# Changing a minibinder against a mannose-6-phosphate isomerase domain protein

The target was a mannose-6-phosphate isomerase type II C-terminal domain-containing protein.

Target sequence: MKYKFPKIVNKPWGREVWLELNKNYCYKRIYINRGFRTSFQFHRKKMETNYIIKGRAEIWLENDRGVVLKKNMKSDDFFTVKPPRKHRVAAITNLVLQEVSTPEVDDVVRINDDTNRPDGKIKSEHKNK

Starting binder sequence: SDEEDLKNYKDNLRLALDQELEQGYTLEEIKEYFKSDPGMGPEDAKQIFLKAIEEVVEEEKNK

Computed backbone of the complex, before any changes:
């Protein structure tokens, strides 16, 4: 089966450019507008490595001792998130990442203190409604 | 600057809006999605982003 890449997915916060998705891995370039950040979250199974192409980010990442550390990162820095480590990415400037991950693209659990927050499901570009 | 952020946010939102409209969502559904995306939200410049949403949605209503 032949996949059509790049696939551009425009988001209110930036965009994702999908370079590959197969049974073994997913590869994306992600553009995040300055001032946005992910939820604080973990994956049950998905493992990912993010490489910063351009910009500055504050990264929250749980280490192997269960301690969440905040790190400032910039171009040429990278980090790996092993499941189920908690993490967050915040774009201090306009940010460009390249992300390679295992193929579980919908595997996200958001840490939510607010009873009005969604359960972690994200509205898809596909029309499944 | 605030003006640069506003412009960049609006440019991106227009593309996202067009994409969602093409998928068959209503303008109101898209507006609510933009304001409440649980996966990625503004912490800094939140007021500028909200302004960008309102302006892009208003532009679409006036077409």
């Amino acid at each position: 089966m032949k996949y059509k890449f790049p696939k551009i997915v425009n988001k209110p916060w930036g965009r994702e450019v999908w370079l590959e998705l197969n049974k073994n891995y997913c590869y994306k370039r992600i553009y995040i507008n300055r001032g946005f950040r992910t939820s604080f979250q973990f994956h049950r199974k998905k493992m990912e490595t993010n490489y910063i192409i351009k910009g500055r980010a504050e990264i929250w990442l749980e280490n192997d001792r269960g301690v969440v550390l905040k790190k400032n990162m910039k171009s040429d820095d990278f980090f790996t998130v092993k499941p189920p480590r908690k993490h967050r990415v915040a774009a201090i400037t306009n940010l460009v990442l390249q992300e390679v991950s295992t193929p579980e693209v919908d595997d996200v659990v958001r840490i939510n203190d607010d009873t009005n927050r969604p359960d972690g499901k994200i509205k898809s570009e596909h029309k499944n409604k | 600057s605030d003006e640069e952020d506003l412009k960049n946010y609006k440019d991106n939102l227009r593309l996202a809006l067009d994409q969602e409209l093409e998928q068959g969502y209503t303008l109101e559904e898209i507006k609510e999605y933009f304001k409440s995306d649980p996966g990625m939200g503004p912490e800094d410049a939140k007021q500028i982003f909200l302004k960008a949403i309102e302006e892009v949605v208003e532009e679409e209503k006036n077409k």

The structures and binding effects described here may be plausible, but all were computed and none was measured.

## Step 1: F49L

The predicted binding outlook for F49L was negative. In the starting binder, Phe49 of helix 3 rested against the target's Pro12 and Phe36. With leucine there, the binder could not be placed reliably on the target. Leucine is hydrophobic but smaller and lacks a flat ring, so it may have bridged those two residues poorly. The starting binder remained the parent sequence.

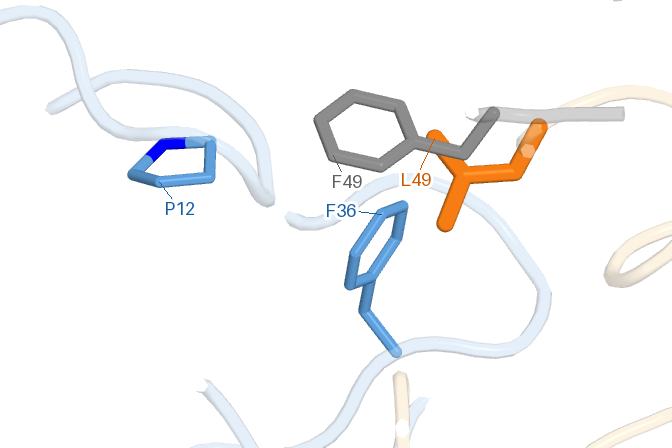
F49L beside target Pro12 and Phe36, with the old side chain in gray, the new one in orange and target residues in blue. Throughout, dashed lines are the polar contacts of just the one model drawn; the text counts only contacts that most of the models share.

## Step 2: M40K/F49Y

With M40K/F49Y, predicted affinity stayed near that of the parent sequence. The binder's loop residue Met40 had lain against target Phe36, whereas Lys40 lay along target Arg37, bringing positive charges together. Tyr49 kept the contact with target Phe36 but lost Pro12. Retaining an aromatic ring may have helped, though these contacts do not explain why the apparent drawbacks cost so little. Neither change was kept.

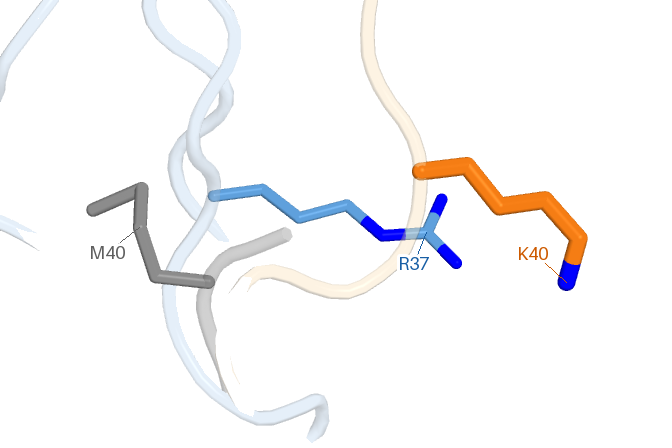
M40K near target Arg37, with the old binder laid onto the new pose.

## Step 3: L13K/E29D

The binder was altered by L13K/E29D, and its modelled grip loosened greatly. Leu13 in helix 1 had touched target Pro12, while Glu29 in helix 2 had no lasting contact with the target. The variant found no dependable binding position. A charge next to the nonpolar proline ring is the likelier cause, but aspartate also suits helices less well than glutamate does. Both changes were dropped.

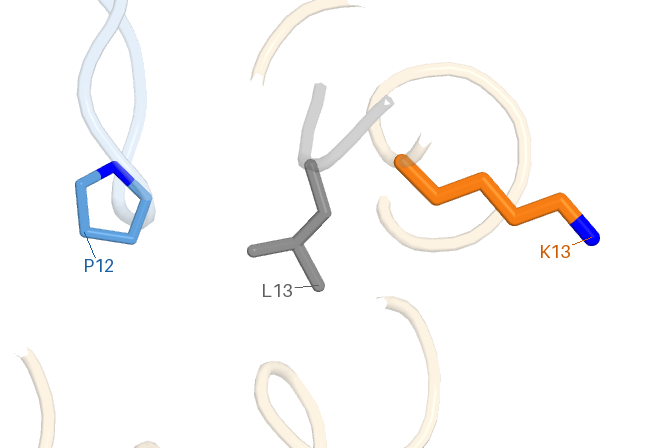
L13K near target Pro12, with the variant laid onto the earlier design's pose.

## Step 4: Q19L/G39Y

Versus the parent sequence, Q19L/G39Y was predicted to be a much weaker binder. Gln19 in helix 1 had hydrogen-bonded to the backbone and side chain of target Asn10, which a leucine side chain cannot do. Gly39 in the binder's loop had only grazed target Arg37, and tyrosine added considerable bulk there. Either change could explain why no convincing complex emerged, and neither was retained.

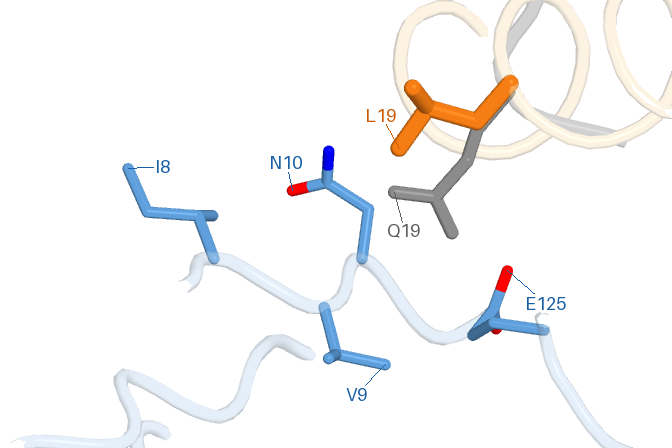
Q19L near target Ile8, Val9, Asn10 and Glu125, with the variant laid onto the earlier design's pose.

## Step 5: D5V/G24D

Introduced into this binder, D5V/G24D was a large setback for predicted binding. Asp5 in helix 1 had formed a salt bridge with target Arg34, and the loop residue Gly24 had no regular target partner. The variant's placement was uncertain. Valine cannot pair with arginine's charge, although replacing a loop glycine might also have strained the fold. The parent sequence stayed as it was.

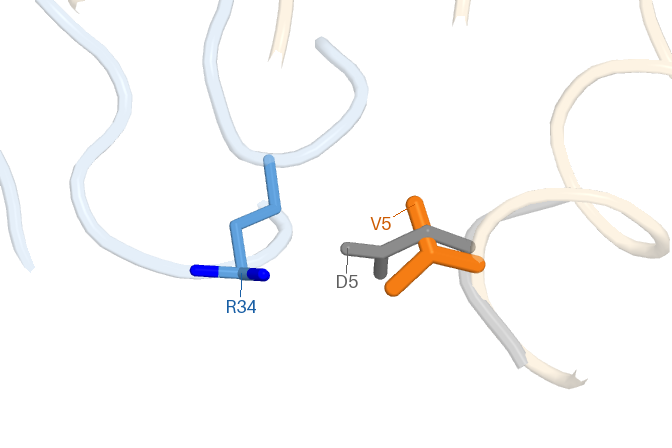
D5V near target Arg34, with the variant laid onto the earlier design's pose.

## Step 6: P38L/G39N

The computed effect of P38L/G39N was strongly favorable for binding. Where Gly39 had only brushed target Arg37, Asn39 settled against it, forming a backbone-to-backbone hydrogen bond and also bonding to its side chain and to the backbone of target Thr38. Binder position 38 traded a faint contact with target Ile122 for one with Phe36, and the binder's Pro42 came to rest on target Gly35.

Asparagine can both donate and accept hydrogen bonds, which suits this polar stretch, and removing proline may have freed the binder's loop to approach it. This step could not divide the credit. P38L/G39N became the parent sequence.

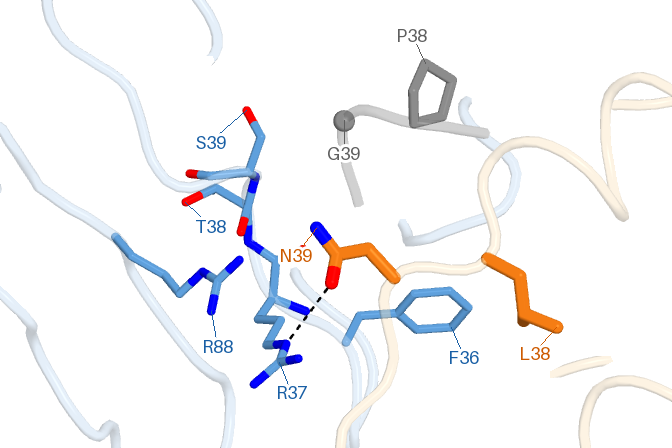
P38L/G39N near target Phe36, Arg37, Thr38 and Ser39, with the old binder laid onto the new pose.

## Step 7: M40T

For M40T, the predicted binding outlook was strongly negative. Met40 in the binder's loop had nestled against target Gly35 and Phe36, and Thr40 met the same residues, so the contacts alone do not explain the loss. A short, branched side chain may cover that surface less well than flexible methionine. Met40 was kept.

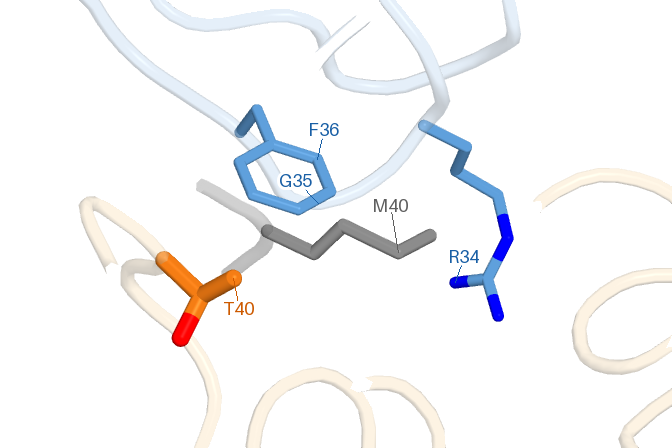
M40T beside target Arg34, Gly35 and Phe36.

## Step 8: G41S

With G41S, predicted affinity fell far below that of the parent sequence. The backbone of binder Gly41 had hydrogen-bonded to that of target Gly35. Serine preserved the bond, but the binder shifted and its Pro42 lost contact with Gly35. Glycine allows backbone angles that other residues disfavor, and this loop may have needed them. The change was discarded.

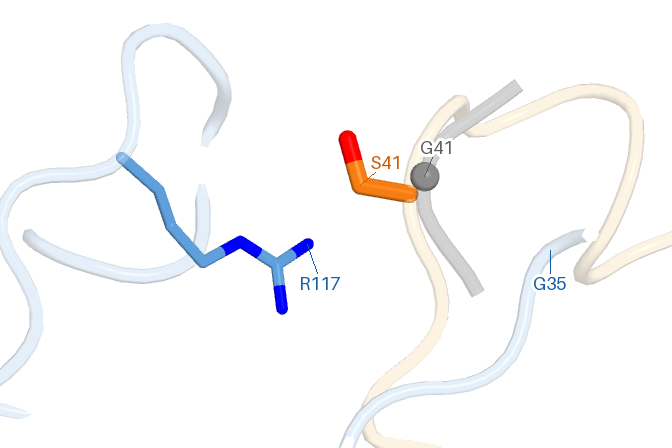
G41S with target Gly35 and Arg117.

## Step 9: G41K

Altering the binder by G41K sharply loosened its predicted grip. Glycine had bonded to the backbone of target Gly35, whereas the lysine variant had no well-defined place on the target. Since a small polar residue and a long charged one both fared badly, the loss of glycine itself was probably the trouble. Gly41 stayed.

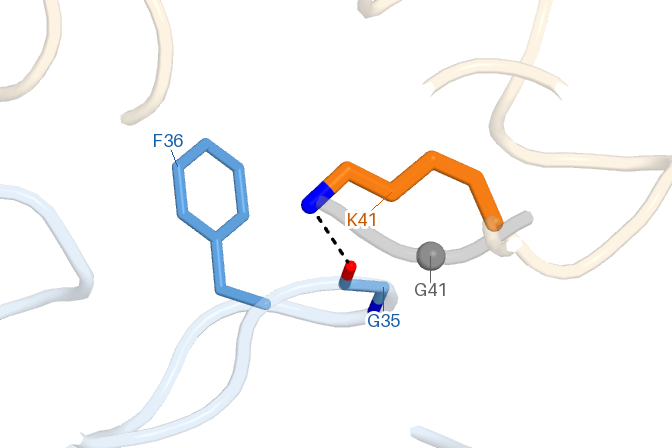
G41K beside target Gly35 and Phe36.

## Step 10: M40T/G41S

Compared with the parent sequence, M40T/G41S was expected to bind far more weakly. Ser41 maintained the backbone bond to target Gly35, but Thr40 only skimmed target Gly35, Phe36 and Arg37, where methionine had sat firmly against the first two. Each change had been unfavorable alone, and combining them brought no rescue. The pair was rejected.

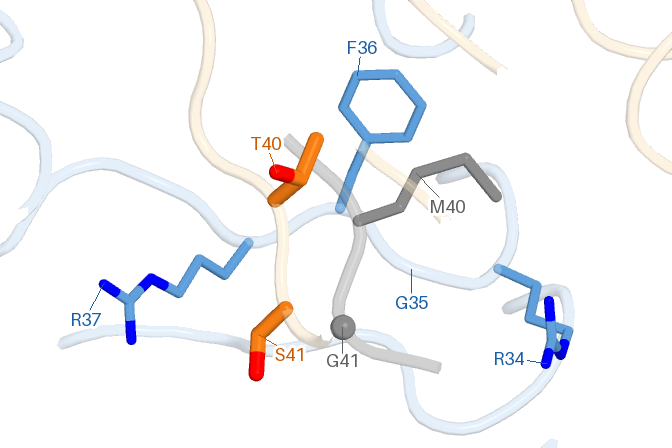
M40T/G41S beside target Arg34, Gly35, Phe36 and Arg37.

## Step 11: M40S

M40S proved a major setback for modelled binding. Met40 had covered target Gly35 and Phe36, and with serine no trustworthy bound arrangement was found. Together with the threonine result, this suggested a need for length or nonpolar surface. Long-chained lysine had been tolerated here, though alongside F49Y and in an earlier loop. The parent sequence was unchanged.

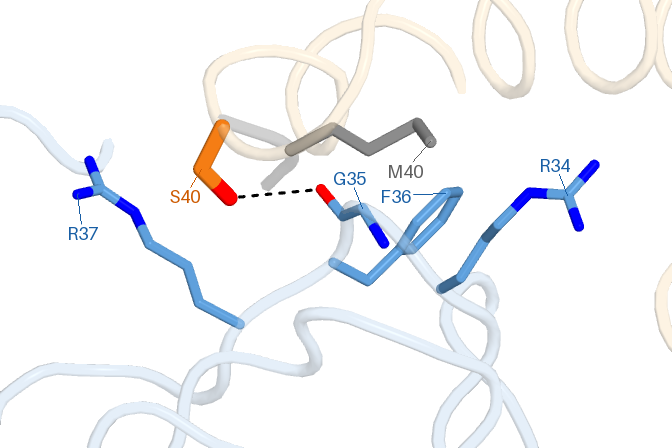
M40S beside target Arg34, Gly35, Phe36 and Arg37.

## Step 12: N12S

The predicted effect of N12S was favorable for binding. Asn12 in helix 1 had hydrogen-bonded to the backbone of target Lys11 and Pro12 and touched Gly14. Ser12 bonded to target Asn33 instead, and the binder's Ala16 gained contact with target Pro12. The smaller side chain may have let the helix sit closer, outweighing the lost bonds. N12S joined P38L/G39N in the parent sequence.

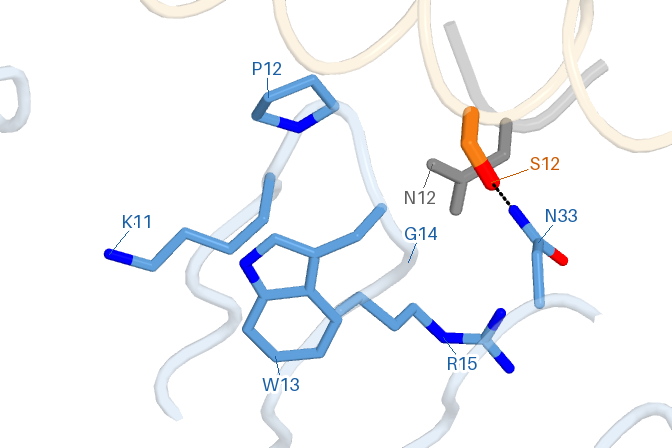
N12S among target Lys11, Pro12, Gly14 and Asn33.

## Step 13: L38P

The computed binding outlook for L38P was strongly negative. Leu38 had no persistent target contact in the parent sequence, and the restored proline only brushed target Arg37. Yet the binder shifted, and its Pro42 came away from target Gly35. This reversal isolated position 38 and suggested that it mattered through loop shape, which proline's ring restricts. Leu38 was retained.

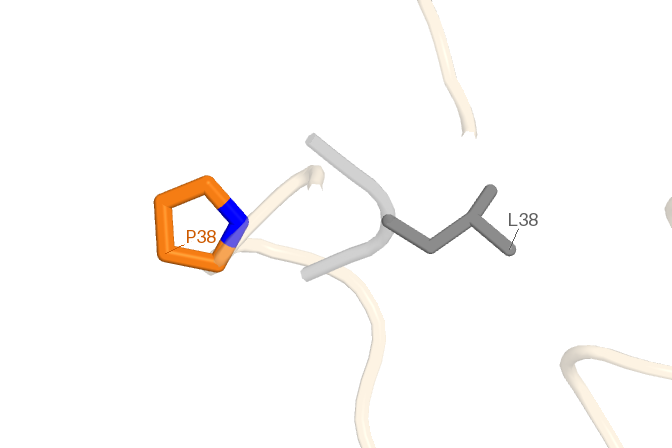
L38P, with the old binder laid onto the new pose and no target residue close enough to be drawn.

## Step 14: M40T/G41S

In the binder now carrying Ser12, M40T/G41S diminished predicted affinity versus the parent sequence. Thr40 met target Gly35 and Phe36 as methionine had, and Ser41 kept glycine's backbone bond to Gly35. The contacts therefore offered no explanation, but the direction matched step 10, with a smaller penalty. The pair was again left out.

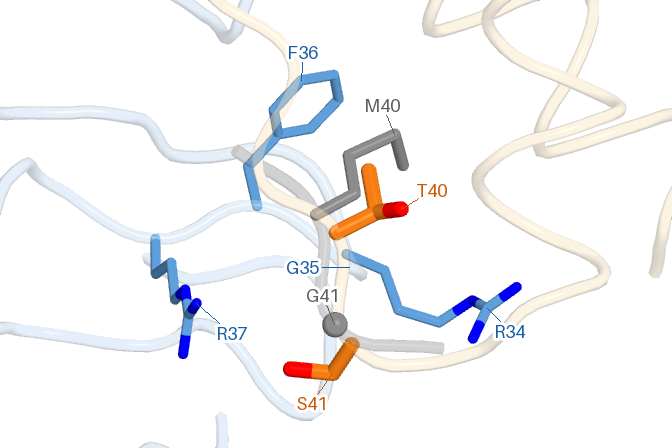
M40T/G41S with target Arg34, Gly35, Phe36 and Arg37.

## Step 15: N8F

The binder was altered by N8F, which greatly loosened its expected hold on the target. Asn8 in helix 1 had made glancing contact with target Asn33 and Asn94, while Phe8 pressed against Asn94. Closer contact thus brought no benefit, perhaps because a large hydrophobic ring suited these polar amides poorly. Asn8 stayed.

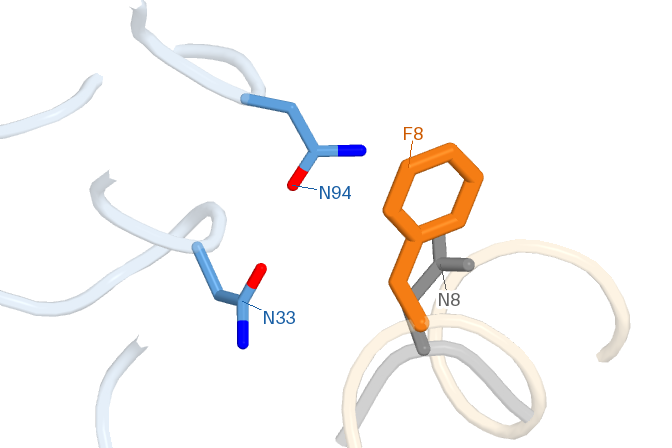
N8F beside target Asn33 and Asn94.

## Step 16: G41S

Versus the parent sequence with Ser12, G41S was predicted to be the weaker binder. As in step 8, the backbone bond to target Gly35 survived, while the binder's Pro42 lost its contact there. The penalty was milder this time but again pointed to loop geometry, and glycine was kept.

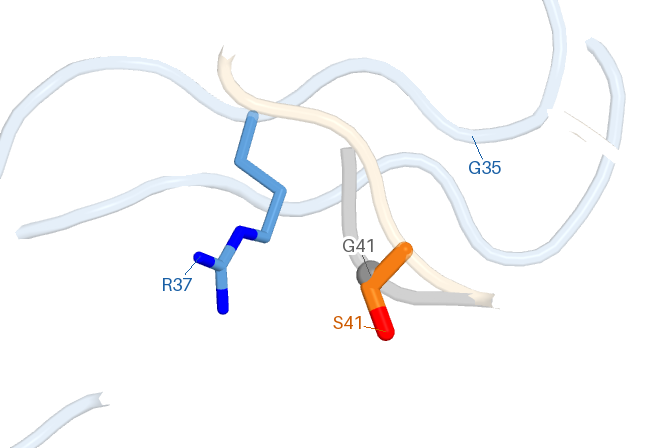
G41S beside target Gly35 and Arg37.

## Step 17: Q23K

Introduced into helix 1, Q23K was roughly neutral for predicted binding. Neither glutamine nor lysine engaged the target consistently, and exchanging long polar side chains outside an interface often matters little. The change was not carried forward.

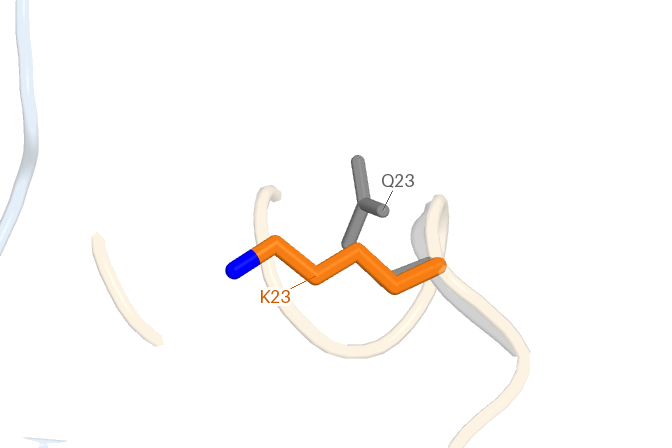
Q23K, with no target residue close enough to be drawn.

## Step 18: L38P/M40T

The modelled effect of L38P/M40T was unfavorable for binding. Unlike leucine, Pro38 leaned on target Arg117, but Thr40 only just reached target Gly35 and Phe36, where methionine had fitted closely. The new contact apparently did not compensate. The loss was smaller than with L38P alone, a reminder that effects need not add up. Neither change was adopted.

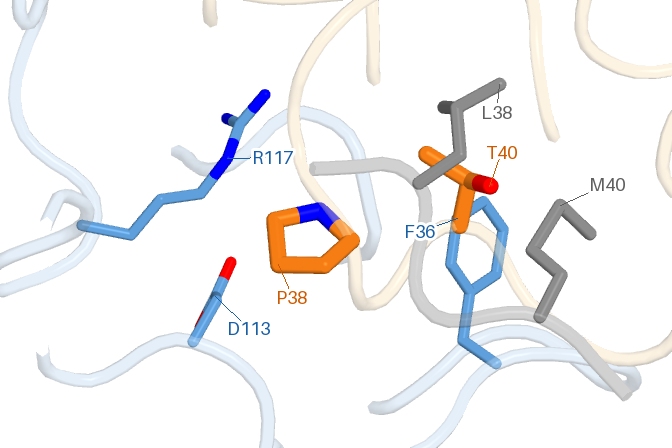
L38P/M40T near target Phe36, Asp113 and Arg117, with the old binder laid onto the new pose.

## Step 19: S12E/F34R

For S12E/F34R, the predicted binding outlook was strongly negative. The binder's Ser12 had bonded to target Asn33, and Phe34 in helix 2 had rested against target Pro12. The variant could not be positioned with any certainty. Glutamate may have crowded a tight spot, or arginine may have disrupted the nonpolar surface around the proline. Both were dropped.

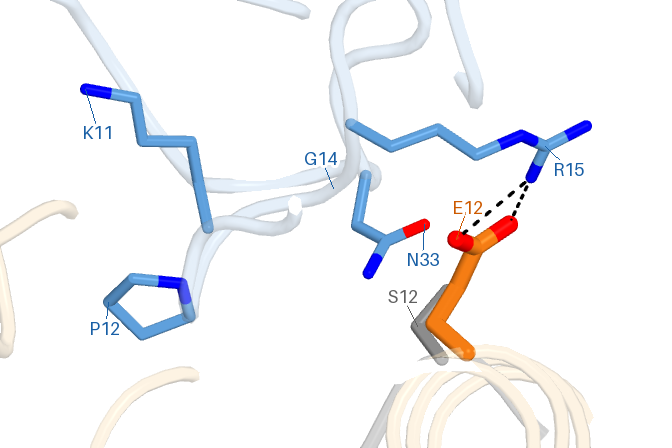
S12E among target Lys11, Pro12, Gly14, Arg15 and Asn33.

## The resulting design: N12S/P38L/G39N

The best design carried N12S/P38L/G39N. It was predicted to bind far better than the starting binder, and its interface was modelled with confidence.

Final binder sequence: SDEEDLKNYKDSLRLALDQELEQGYTLEEIKEYFKSDLNMGPEDAKQIFLKAIEEVVEEEKNK

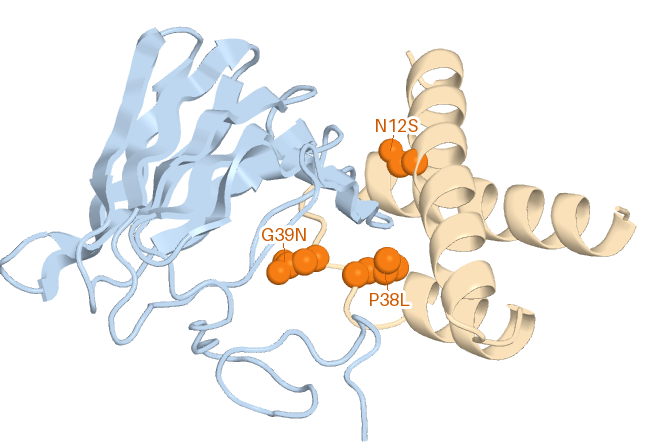
The whole final complex, with the target in pale blue, the binder in pale orange and the side chains changed by N12S/P38L/G39N as orange spheres.

## What this target wants from a binder

The predictions favored a hydrophobic surface around target Pro12 and Phe36. The binder's Leu13, Ala16, Tyr33 and Phe34 met the proline, Tyr9 and Met40 met the phenylalanine, and aromatic Phe49 spanned both. Polar residues on helix 1 flanked this patch: acidic Asp5 paired with target Arg34, small Ser12 bonded to target Asn33, and the amide-bearing Gln19 bonded to the backbone of target Asn10.

Along target Gly35 to Thr38, the predictions favored a binder loop able to pair backbone with backbone. That meant leucine rather than proline at 38, hydrogen-bonding asparagine at 39 (never tested alone), long methionine at 40, glycine at 41, and Pro42 resting on target Gly35.

They disfavored short polar residues at binder position 40, serine or lysine at 41, phenylalanine at 8 and leucine at 49. Charges at 13 or 34, glutamate at 12, tyrosine at 39 and nonpolar replacements for Asp5 or Gln19 also looked risky, although that evidence came only from paired changes.